Scientist: A tryptophan sits on a loop at this site of the target, a bacterial NAD(P)H-dependent oxidoreductase. The binder is an 88-residue minibinder.

Target: MALFLVGCSTPLIPRERSSNMEIITALNWRYAVKKFDKSRKVPAETVEKLIEAVRLTPTSLGMQPFRLVVVEDRALLASLDEHCWGQIQPGTCSHLFVLATLKTIDTAYIDKMVNMAIAERDLGDKGQRLRDMVQGFLGRQTEEETARWAAKQAYIGLGQLMTVAAVEGIDTCPMEGFLPAQVDAALGLADKDLQSVLLCPIGYRAEDDHHQHYKKLRVPTSEFTIRI

Starting binder: SNEELLKMVREMFRAVGQVHNLSDDSYLDEEEVKEMIEVAKKLLASGKYEFTDEQRETLEDIAENGEEADAETLRKFGLVLSAVLAAS

Computed backbone of the complex, before any changes:
């Protein structure tokens, strides 16, 4: 059944409500989950949607310097709790998403990404200017500066992930509380040229996680917002 | 007992880890701070672990000044707890 706005002759088709929330309602509804319901699993179709949400992340210079690692195996998930300071979100979640940056961001990687842009946009001579600009920017950075730059891009992806998950009625926990070297070793990330930056277990909150009942703590909008 | 101490260490390890998540509740409450100080004191007194100079300094700082611990101190403390659990 189509819904109509007052004074509008064109029907406004409502979004399907079975799995989606209004965005601000969803952002109020979500929280950093402390314990998931291990008996509930996010449907594969929804997991693929969340993967796509992260893949569509805009990144600096279009360089896409991070990847998404998806862990679903129950035994592996349970083994990760000790590498996350004993936190139980990995062992109770449906899937663990790991946002991991490329360890090698060199001339060959830049050429790969620029060549993709040249082909897709039919850039011709402009492709060399793009390559020169990217090479110049990254070439002036230390390895540590490049790693921090890449990590910033992963944080954009985390924001998109959590927002889309909330709208889909999927719980998350954005984690910095883990031991990167141990998680990377446990997942074999070095062999994939990756280093973990963020963990984000996804699933459904446990009924007995009482943090779900806490109201959001936010600086008032009038203080948060500087209007000029 | 050692078994009870290790249980306290595991619970404190989790509490410290949660401080470092992206959450509204990224802090230790008053009772958790008291337990953190107690864990540090008990680890120093136990005689069962060989700490590096840095690890010992972190435990002593927590034992003496734990109510004023900042996020960096909590991260260092968590690494000491991790080492204790690995050695157990």
């Amino acid at each position: 059944m189509a819904l109509f706005l007052v004074g509008c002759s064109t029907p406004l088709i409502p979004r399907e409500r079975s799995s989606n929330m209004e965005i601000i309602t969803a952002l109020n509804w979500r929280y950093a989950v402390k314990k998931f319901d291990k008996s509930r699993k996010v449907p594969a179709e929804t997991v693929e949607k969340l993967i796509e949400a992260v893949r569509l992340t805009p990144t600096s210079l279009g360089m896409q310097p991070f990847r998404l690692v998806v862990v679903e195996d129950r035994a592996l998930l349970a083994s990760l709790d000790e590498h996350c300071w004993g936190q139980i979100q990995p062992g109770t979640c449906s899937h663990l998403f790991v946002l991991a940056t490329l360890k090698t961001i060199d001339t060959a990687y830049i050429d790969k990404m620029v060549n993709m842009a040249i082909a897709e946009r039919d850039l011709g001579d402009k492709g060399q200017r793009l390559r020169d600009m990217v090479q110049g920017f990254l070439g002036r950075q230390t390895e540590e500066e490049t790693a921090r730059w890449a990590a910033k891009q992963a944080y954009i992806g985390l924001g998109q992930l959590m927002t889309v998950a909330a709208v889909e009625g999927i719980d998350t926990c954005p984690m910095e509380g883990f031991l990167p070297a141990q998680v990377d070793a446990a997942l074999g990330l070095a062999d994939k040229d990756l280093q973990s930056v963020l963990l984000c277990p996804i699933g459904y909150r446990a009924e007995d996680d009482h943090h779900q009942h806490y109201k959001k703590l936010r600086v008032p909008t009038s203080e948060f917002t500087i209007r000029i | 007992s050692n078994e009870e101490l290790l249980k306290m260490v595991r619970e404190m390890f989790r509490a410290v880890g949660q401080v470092h998540n992206l959450s509204d509740d990224s802090y230790l409450d008053e009772e958790e701070v008291k337990e953190m100080i107690e864990v540090a004191k008990k680890l120093l007194a136990s005689g069962k672990y060989e700490f590096t100079d840095e690890q010992r300094e972190t435990l002593e700082d927590i034992a003496e000044n734990g109510e004023e611990a900042d996020a960096e101190t909590l991260r260092k403390f968590g690494l000491v707890l991790s080492a204790v659990l690995a050695a157990s």

How do they meet?

Colleague: The binder's first helix lies against target Trp85, Gly86 and Gln87. The following loop, binder residues 21 to 25, reaches target Pro174 to Gly177, Leu217 and Arg218. All structures and effects here come from prediction, not measurement.

Scientist: Consider p.Val16Ile + p.His20Leu + p.Arg75Asp in the binder. Does it raise, lower or preserve binding?

Colleague: It is predicted to roughly preserve it, so the starting design remains the current lead. Ile16 and Leu20 touch target Trp85 as their predecessors do, although the backbone hydrogen bond to target Gly177 goes.

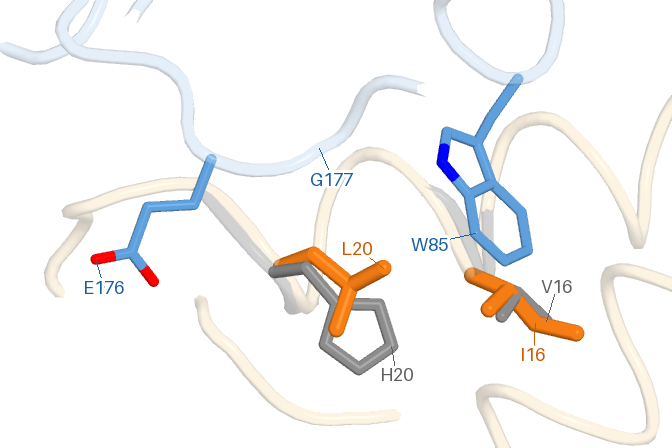
Positions of p.His20Leu + p.Val16Ile near target Trp85 and Gly177, with old side chains gray, new ones orange and target residues blue. Here and below, any dashes link polar atoms that lie close in one sampled model; only those that persist from model to model count as bonds in the text.

Scientist: How does p.Arg14Met + p.Asn21Val + p.Leu22Arg affect affinity?

Colleague: Predicted affinity falls sharply. Val21 cannot make Asn21's side-chain hydrogen bonds to target Gln87 and the Gly177 backbone, and Met14 loses bonds to target Trp85 and Gly86. Arg22's new salt bridge with target Glu176 apparently cannot compensate.

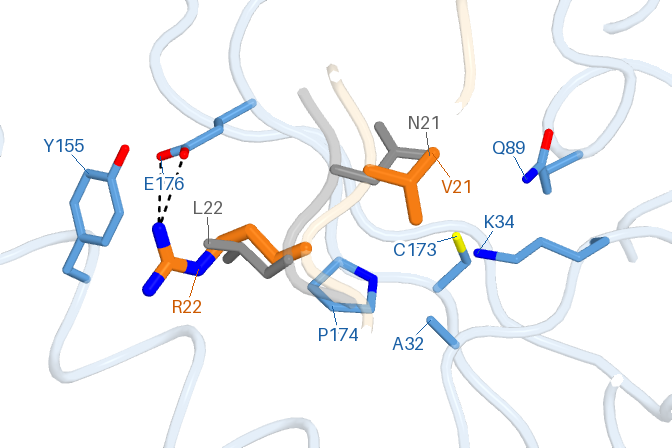
Close-up of p.Asn21Val + p.Leu22Arg with target Cys173, Pro174 and Glu176.

Scientist: What does p.Arg14Tyr + p.Asn21Gly + p.Leu79Ile do to the complex?

Colleague: It greatly weakens the modelled complex, leaving no reliable placement to inspect. Glycine removes Asn21's hydrogen-bonding amide, one possible cause.

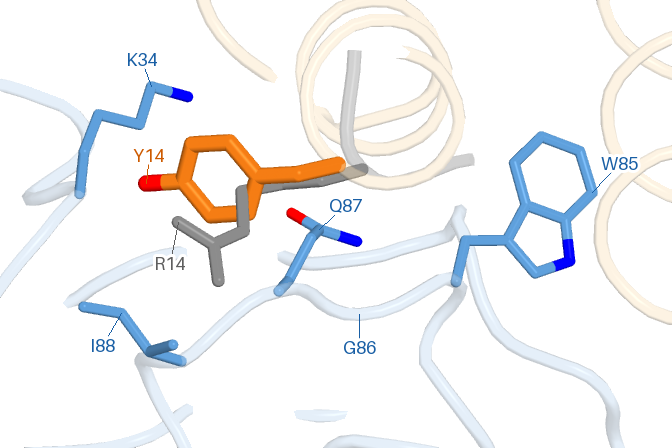
Close-up of p.Arg14Tyr with target Trp85, Gly86 and Gln87.

Scientist: Is p.Phe13Thr + p.Ser82Asn + p.Ala83Asp beneficial, detrimental or neutral?

Colleague: Beneficial in the prediction, and it becomes the current lead. The smaller Thr13 still touches target Trp85, while Asn82, on the fourth helix, rests against target Leu179, which serine only grazes. That may help, though His20 loosens from Trp85. Asp83 has no lasting target contact.

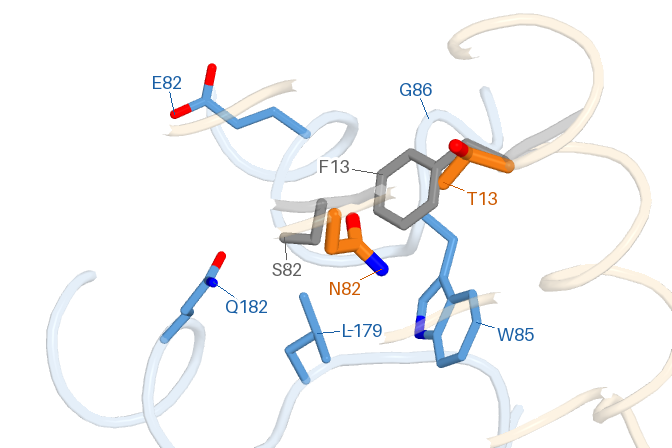
Close-up of p.Phe13Thr + p.Ser82Asn with target Trp85, Leu179 and Gln182.

Scientist: Does p.His20Phe + p.Arg75Tyr raise binding or lower it?

Colleague: It raises predicted binding, and both substitutions carry forward. Tyr75 lies against target Trp85, which arginine hardly reaches, and an aromatic ring plausibly suits that broad indole. Phe20 makes backbone hydrogen bonds with target Glu176 and Gly177, which His20 only brushes in the previous lead.

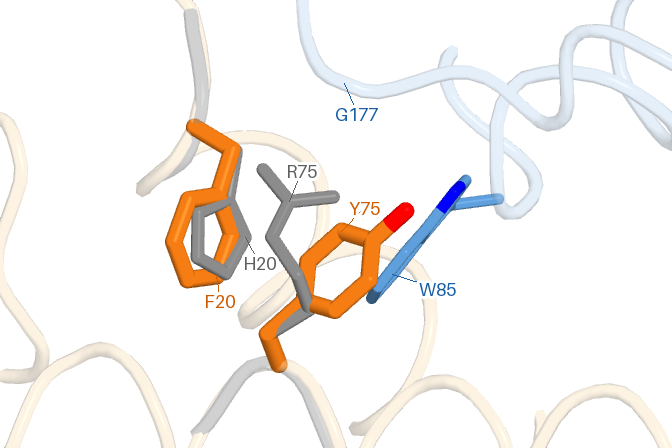
Close-up of p.His20Phe + p.Arg75Tyr with target Trp85 and Gly177.

Scientist: Evaluate p.Thr13Leu + p.Leu22Met + p.Ser23Val.

Colleague: Computed affinity drops steeply. Leu13 stays on target Trp85 and Met22 reaches farther, to target Tyr155 and Leu158. But Val23 lacks the hydroxyl that bonds to target Lys34, and Asp25 leaves target His211 and Tyr214. Those losses may outweigh the extra nonpolar contact.

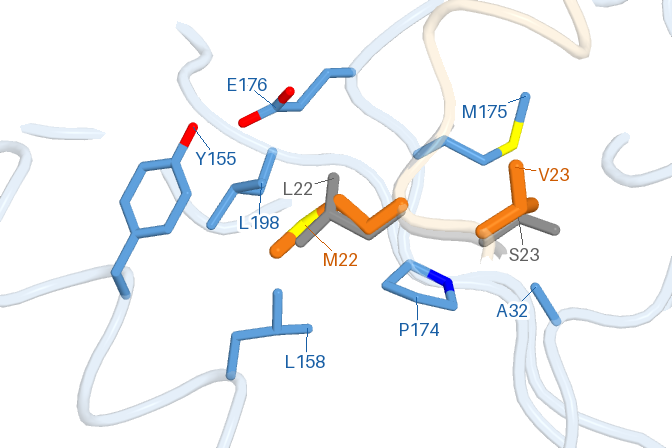
Close-up of p.Leu22Met + p.Ser23Val with target Ala32, Tyr155 and Leu158.

Scientist: What does p.Asn2Gln + p.Arg14Val + p.Val16Leu do?

Colleague: It strengthens the predicted complex and becomes the current lead. Val14 keeps the backbone hydrogen bond with target Trp85, so arginine's long, charged side chain looks dispensable. Leu16 stays on Trp85 and Phe20 settles against it, losing its bond to target Glu176. Better nonpolar cover of the indole may explain the gain. Gln2 makes no stable target contact.

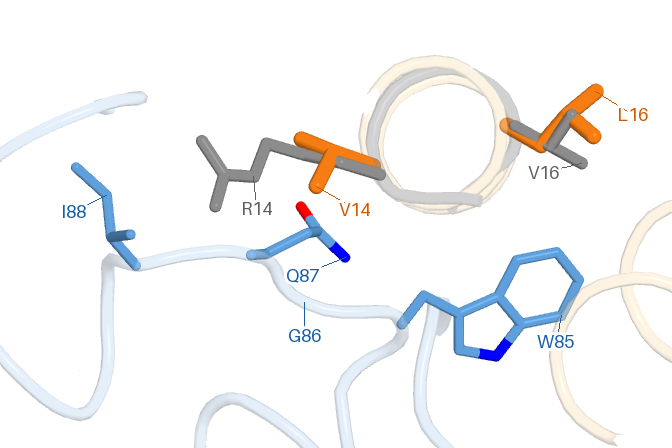
Close-up of p.Arg14Val + p.Val16Leu with target Trp85, Gly86 and Gln87.

Scientist: Which label fits p.Phe20Met + p.Leu22Tyr + p.Leu79Arg?

Colleague: Detrimental, by prediction. Tyr22 adds a hydrogen bond to target Glu176 and Arg79 reaches target Leu179, but Met20 trades target Trp85 for Gly177. Losing the ring beside the tryptophan may be the cost.

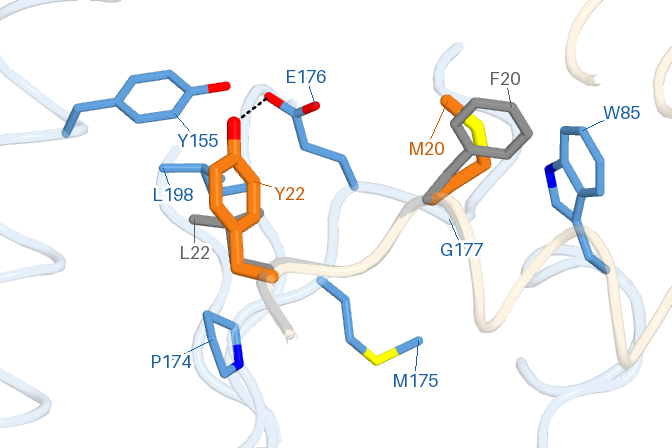
Close-up of p.Leu22Tyr + p.Phe20Met with target Trp85, Tyr155 and Glu176.

Scientist: Consider p.Asn21Arg + p.Leu22Arg + p.Asp24Ser. Where does binding go?

Colleague: Far down in the prediction, with no dependable pose. In the current lead, Asp24 forms a salt bridge with target Arg218 and bonds to the Leu217 backbone. Serine lacks that charge, and two arginines may fit this loop poorly.

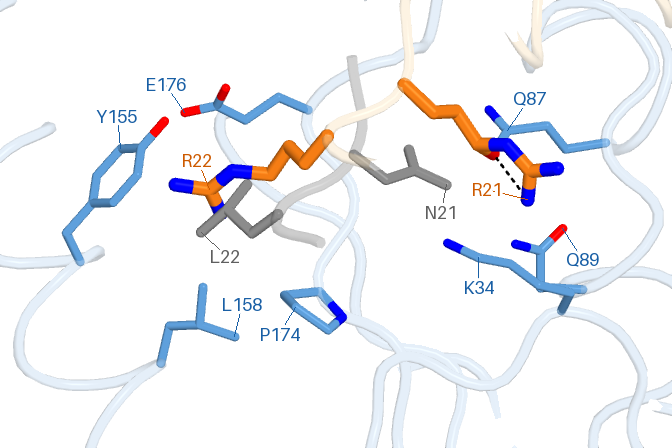
Close-up of p.Asn21Arg + p.Leu22Arg with target Gln87, Pro174 and Glu176.

Scientist: How does affinity respond to p.Leu16Ile + p.Asn21Trp + p.Asp25Leu?

Colleague: Predicted affinity plunges, and the binder's position is uncertain. A bulky indole replaces Asn21's small amide, and leucine replaces the Asp25 that rests on target His211 and Tyr214. Either could be responsible.

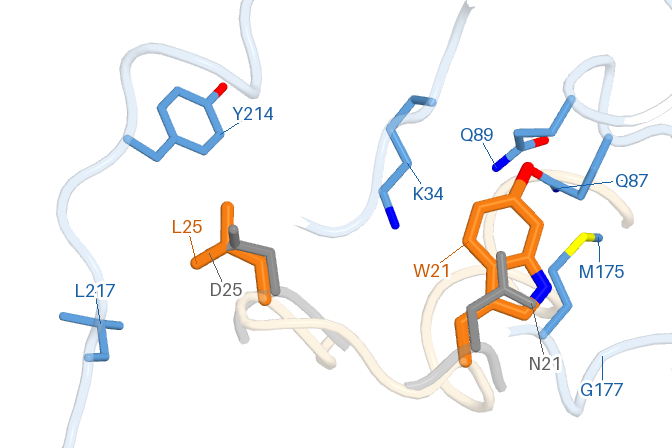
Close-up of p.Asn21Trp + p.Asp25Leu with target Gln87, Met175 and Tyr214.

Scientist: What does p.Leu16Val + p.Gly78Ala + p.Asn82Asp do to the complex?

Colleague: It is predicted to weaken it greatly. Val16 loses target Trp85 as Ala78 meets it, and Asp82 exchanges target Leu179 for a hydrogen bond to Gln182. Valine touches Trp85 in earlier designs, so the added methyl at 78 may be disturbing the fit.

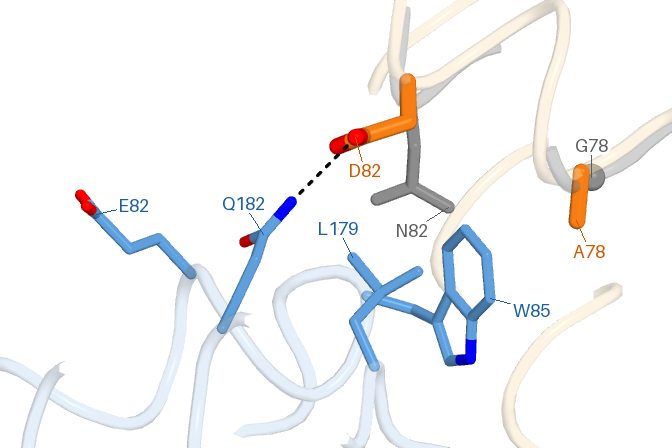
Close-up of p.Asn82Asp + p.Gly78Ala with target Trp85, Leu179 and Gln182.

Scientist: How would you label p.Thr13Glu + p.Val14Phe + p.Leu22Arg?

Colleague: Strongly detrimental, as modelled. Arg22 loses leucine's hold on target Pro174 and Glu176, and Phe14 loses the backbone bond with target Trp85, which Glu13 still touches. Leu16 leaves Trp85 and Asn21 releases target Gln87, suggesting that the binder shifts.

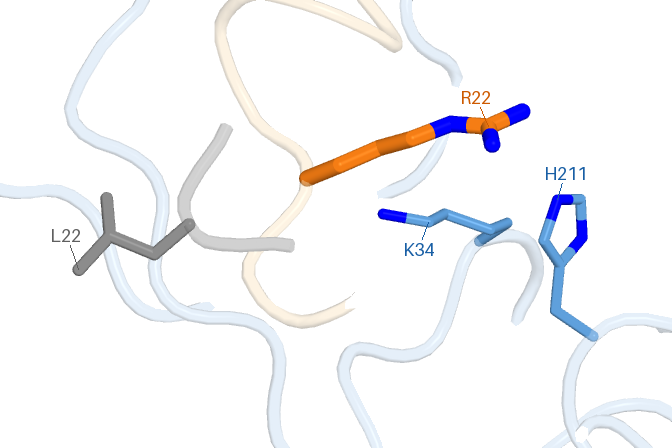
Close-up of p.Leu22Arg with target Lys34 and His211, the old binder superimposed on the new pose.

Scientist: Does p.Val14Ala + p.Leu16Phe + p.Asp24Ala raise, lower or preserve binding?

Colleague: It lowers predicted binding substantially. Phe16 stays on target Trp85, but Ala14 no longer reaches target Gly86. Ala24 gives up both the salt bridge with target Arg218 and the bond to Leu217, probably the larger loss.

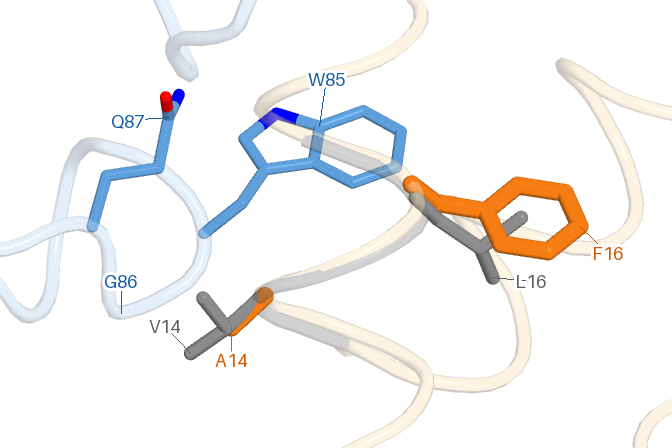
Close-up of p.Val14Ala + p.Leu16Phe with target Trp85, Gly86 and Gln87.

Scientist: Evaluate p.Leu16Met + p.Asn21Asp + p.Leu22Ala.

Colleague: Expected affinity is much lower. All three keep their target partners, so their own contacts explain little. Asp21 may bring an unwelcome charge near target Glu176. Elsewhere, Gly17 loses its backbone bond to target Gln87 and Asp24 leaves target Leu217.

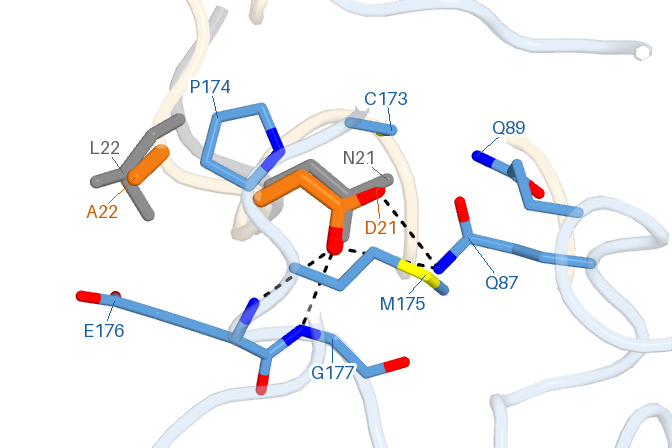
Close-up of p.Asn21Asp + p.Leu22Ala with target Gln87, Pro174 and Glu176.

Scientist: What happens to the complex with p.Val14Ala + p.Leu16Ala + p.Asn21Lys?

Colleague: The prediction is far weaker. Lys21 touches target Ala32 and abandons target Gln87, Met175 and Gly177. Lysine presumably cannot mimic a short amide that both donates and accepts hydrogen bonds. The alanines also offer less surface to target Trp85 and Gly86.

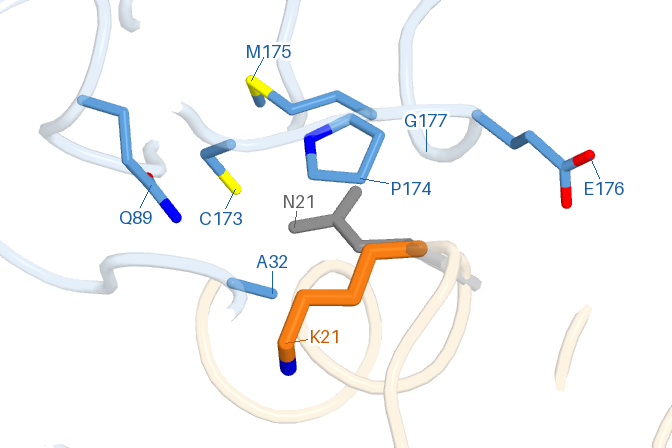
Close-up of p.Asn21Lys with target Ala32, Met175 and Gly177.

Scientist: Is p.Gly17Tyr + p.Phe20Thr + p.Asp24Leu beneficial, detrimental or neutral?

Colleague: Highly detrimental in the prediction, with no trustworthy pose. Gly17's backbone bonds to target Gln87, so tyrosine may lack room there. Phe20's ring and Asp24's charge disappear too.

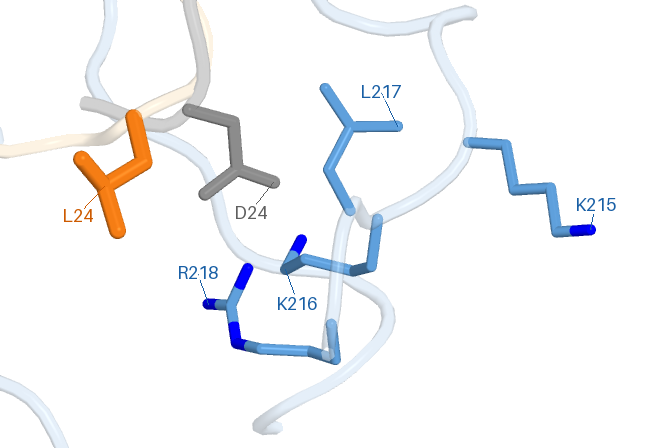
Close-up of p.Asp24Leu with target Leu217 and Arg218, the variant superimposed on the earlier design's pose.

Scientist: Consider p.Asn21Tyr + p.Asp25Asn + p.Gly78Ile. How does binding fare?

Colleague: Predicted binding falls a long way, again without a settled pose. Tyrosine may disrupt Asn21's hydrogen bonds, and isoleucine may crowd target Trp85, which Gly78 just skims. Asn25 also removes a charge.

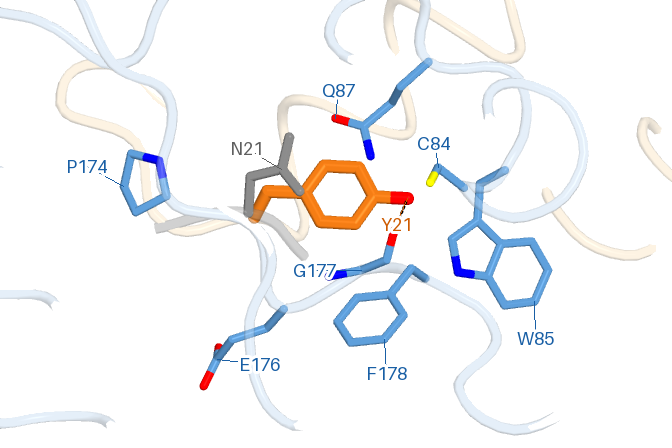
Close-up of p.Asn21Tyr with target Trp85, Gln87 and Gly177.

Scientist: Which design comes out best?

Colleague: The current lead, combining the three steps carried forward: p.Asn2Gln + p.Phe13Thr + p.Arg14Val + p.Val16Leu + p.His20Phe + p.Arg75Tyr + p.Ser82Asn + p.Ala83Asp. It is predicted to bind far better than the start, with a confidently modelled interface.

Final binder: SQEELLKMVREMTVALGQVFNLSDDSYLDEEEVKEMIEVAKKLLASGKYEFTDEQRETLEDIAENGEEADAETLYKFGLVLNDVLAAS

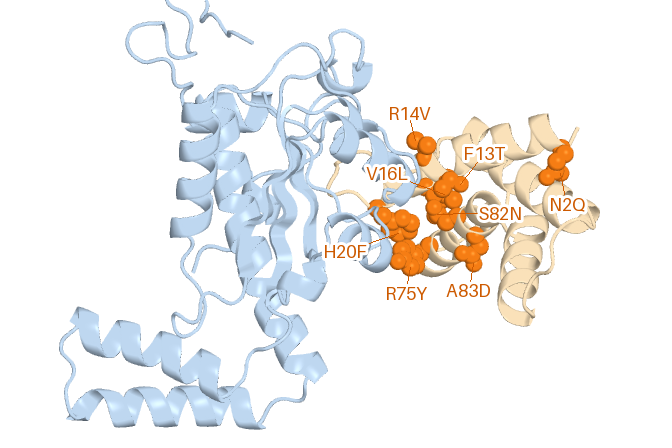
The whole final complex, with the target pale blue, the binder pale orange and side chains that differ from the start as orange spheres.

Scientist: So what does this target want?

Colleague: The predictions favor uncharged, largely nonpolar cover around target Trp85, from binder Thr13, Val14, Leu16 and the rings of Phe20 and Tyr75, with Asn82 against target Leu179. In the binder's loop, they favor Asn21's amide between target Gln87 and Gly177, Leu22 against target Pro174 and Glu176, Asp24's negative charge at target Arg218, and Asp25 beside target His211 and Tyr214.

Every step that alters binder positions 21 to 25 fares worse, even when it adds contacts, as does every step that enlarges Gly17 or Gly78. Substitutions always come in groups, so individual effects remain inferences, but the predictions favor keeping that loop intact and avoiding bulk at those glycines.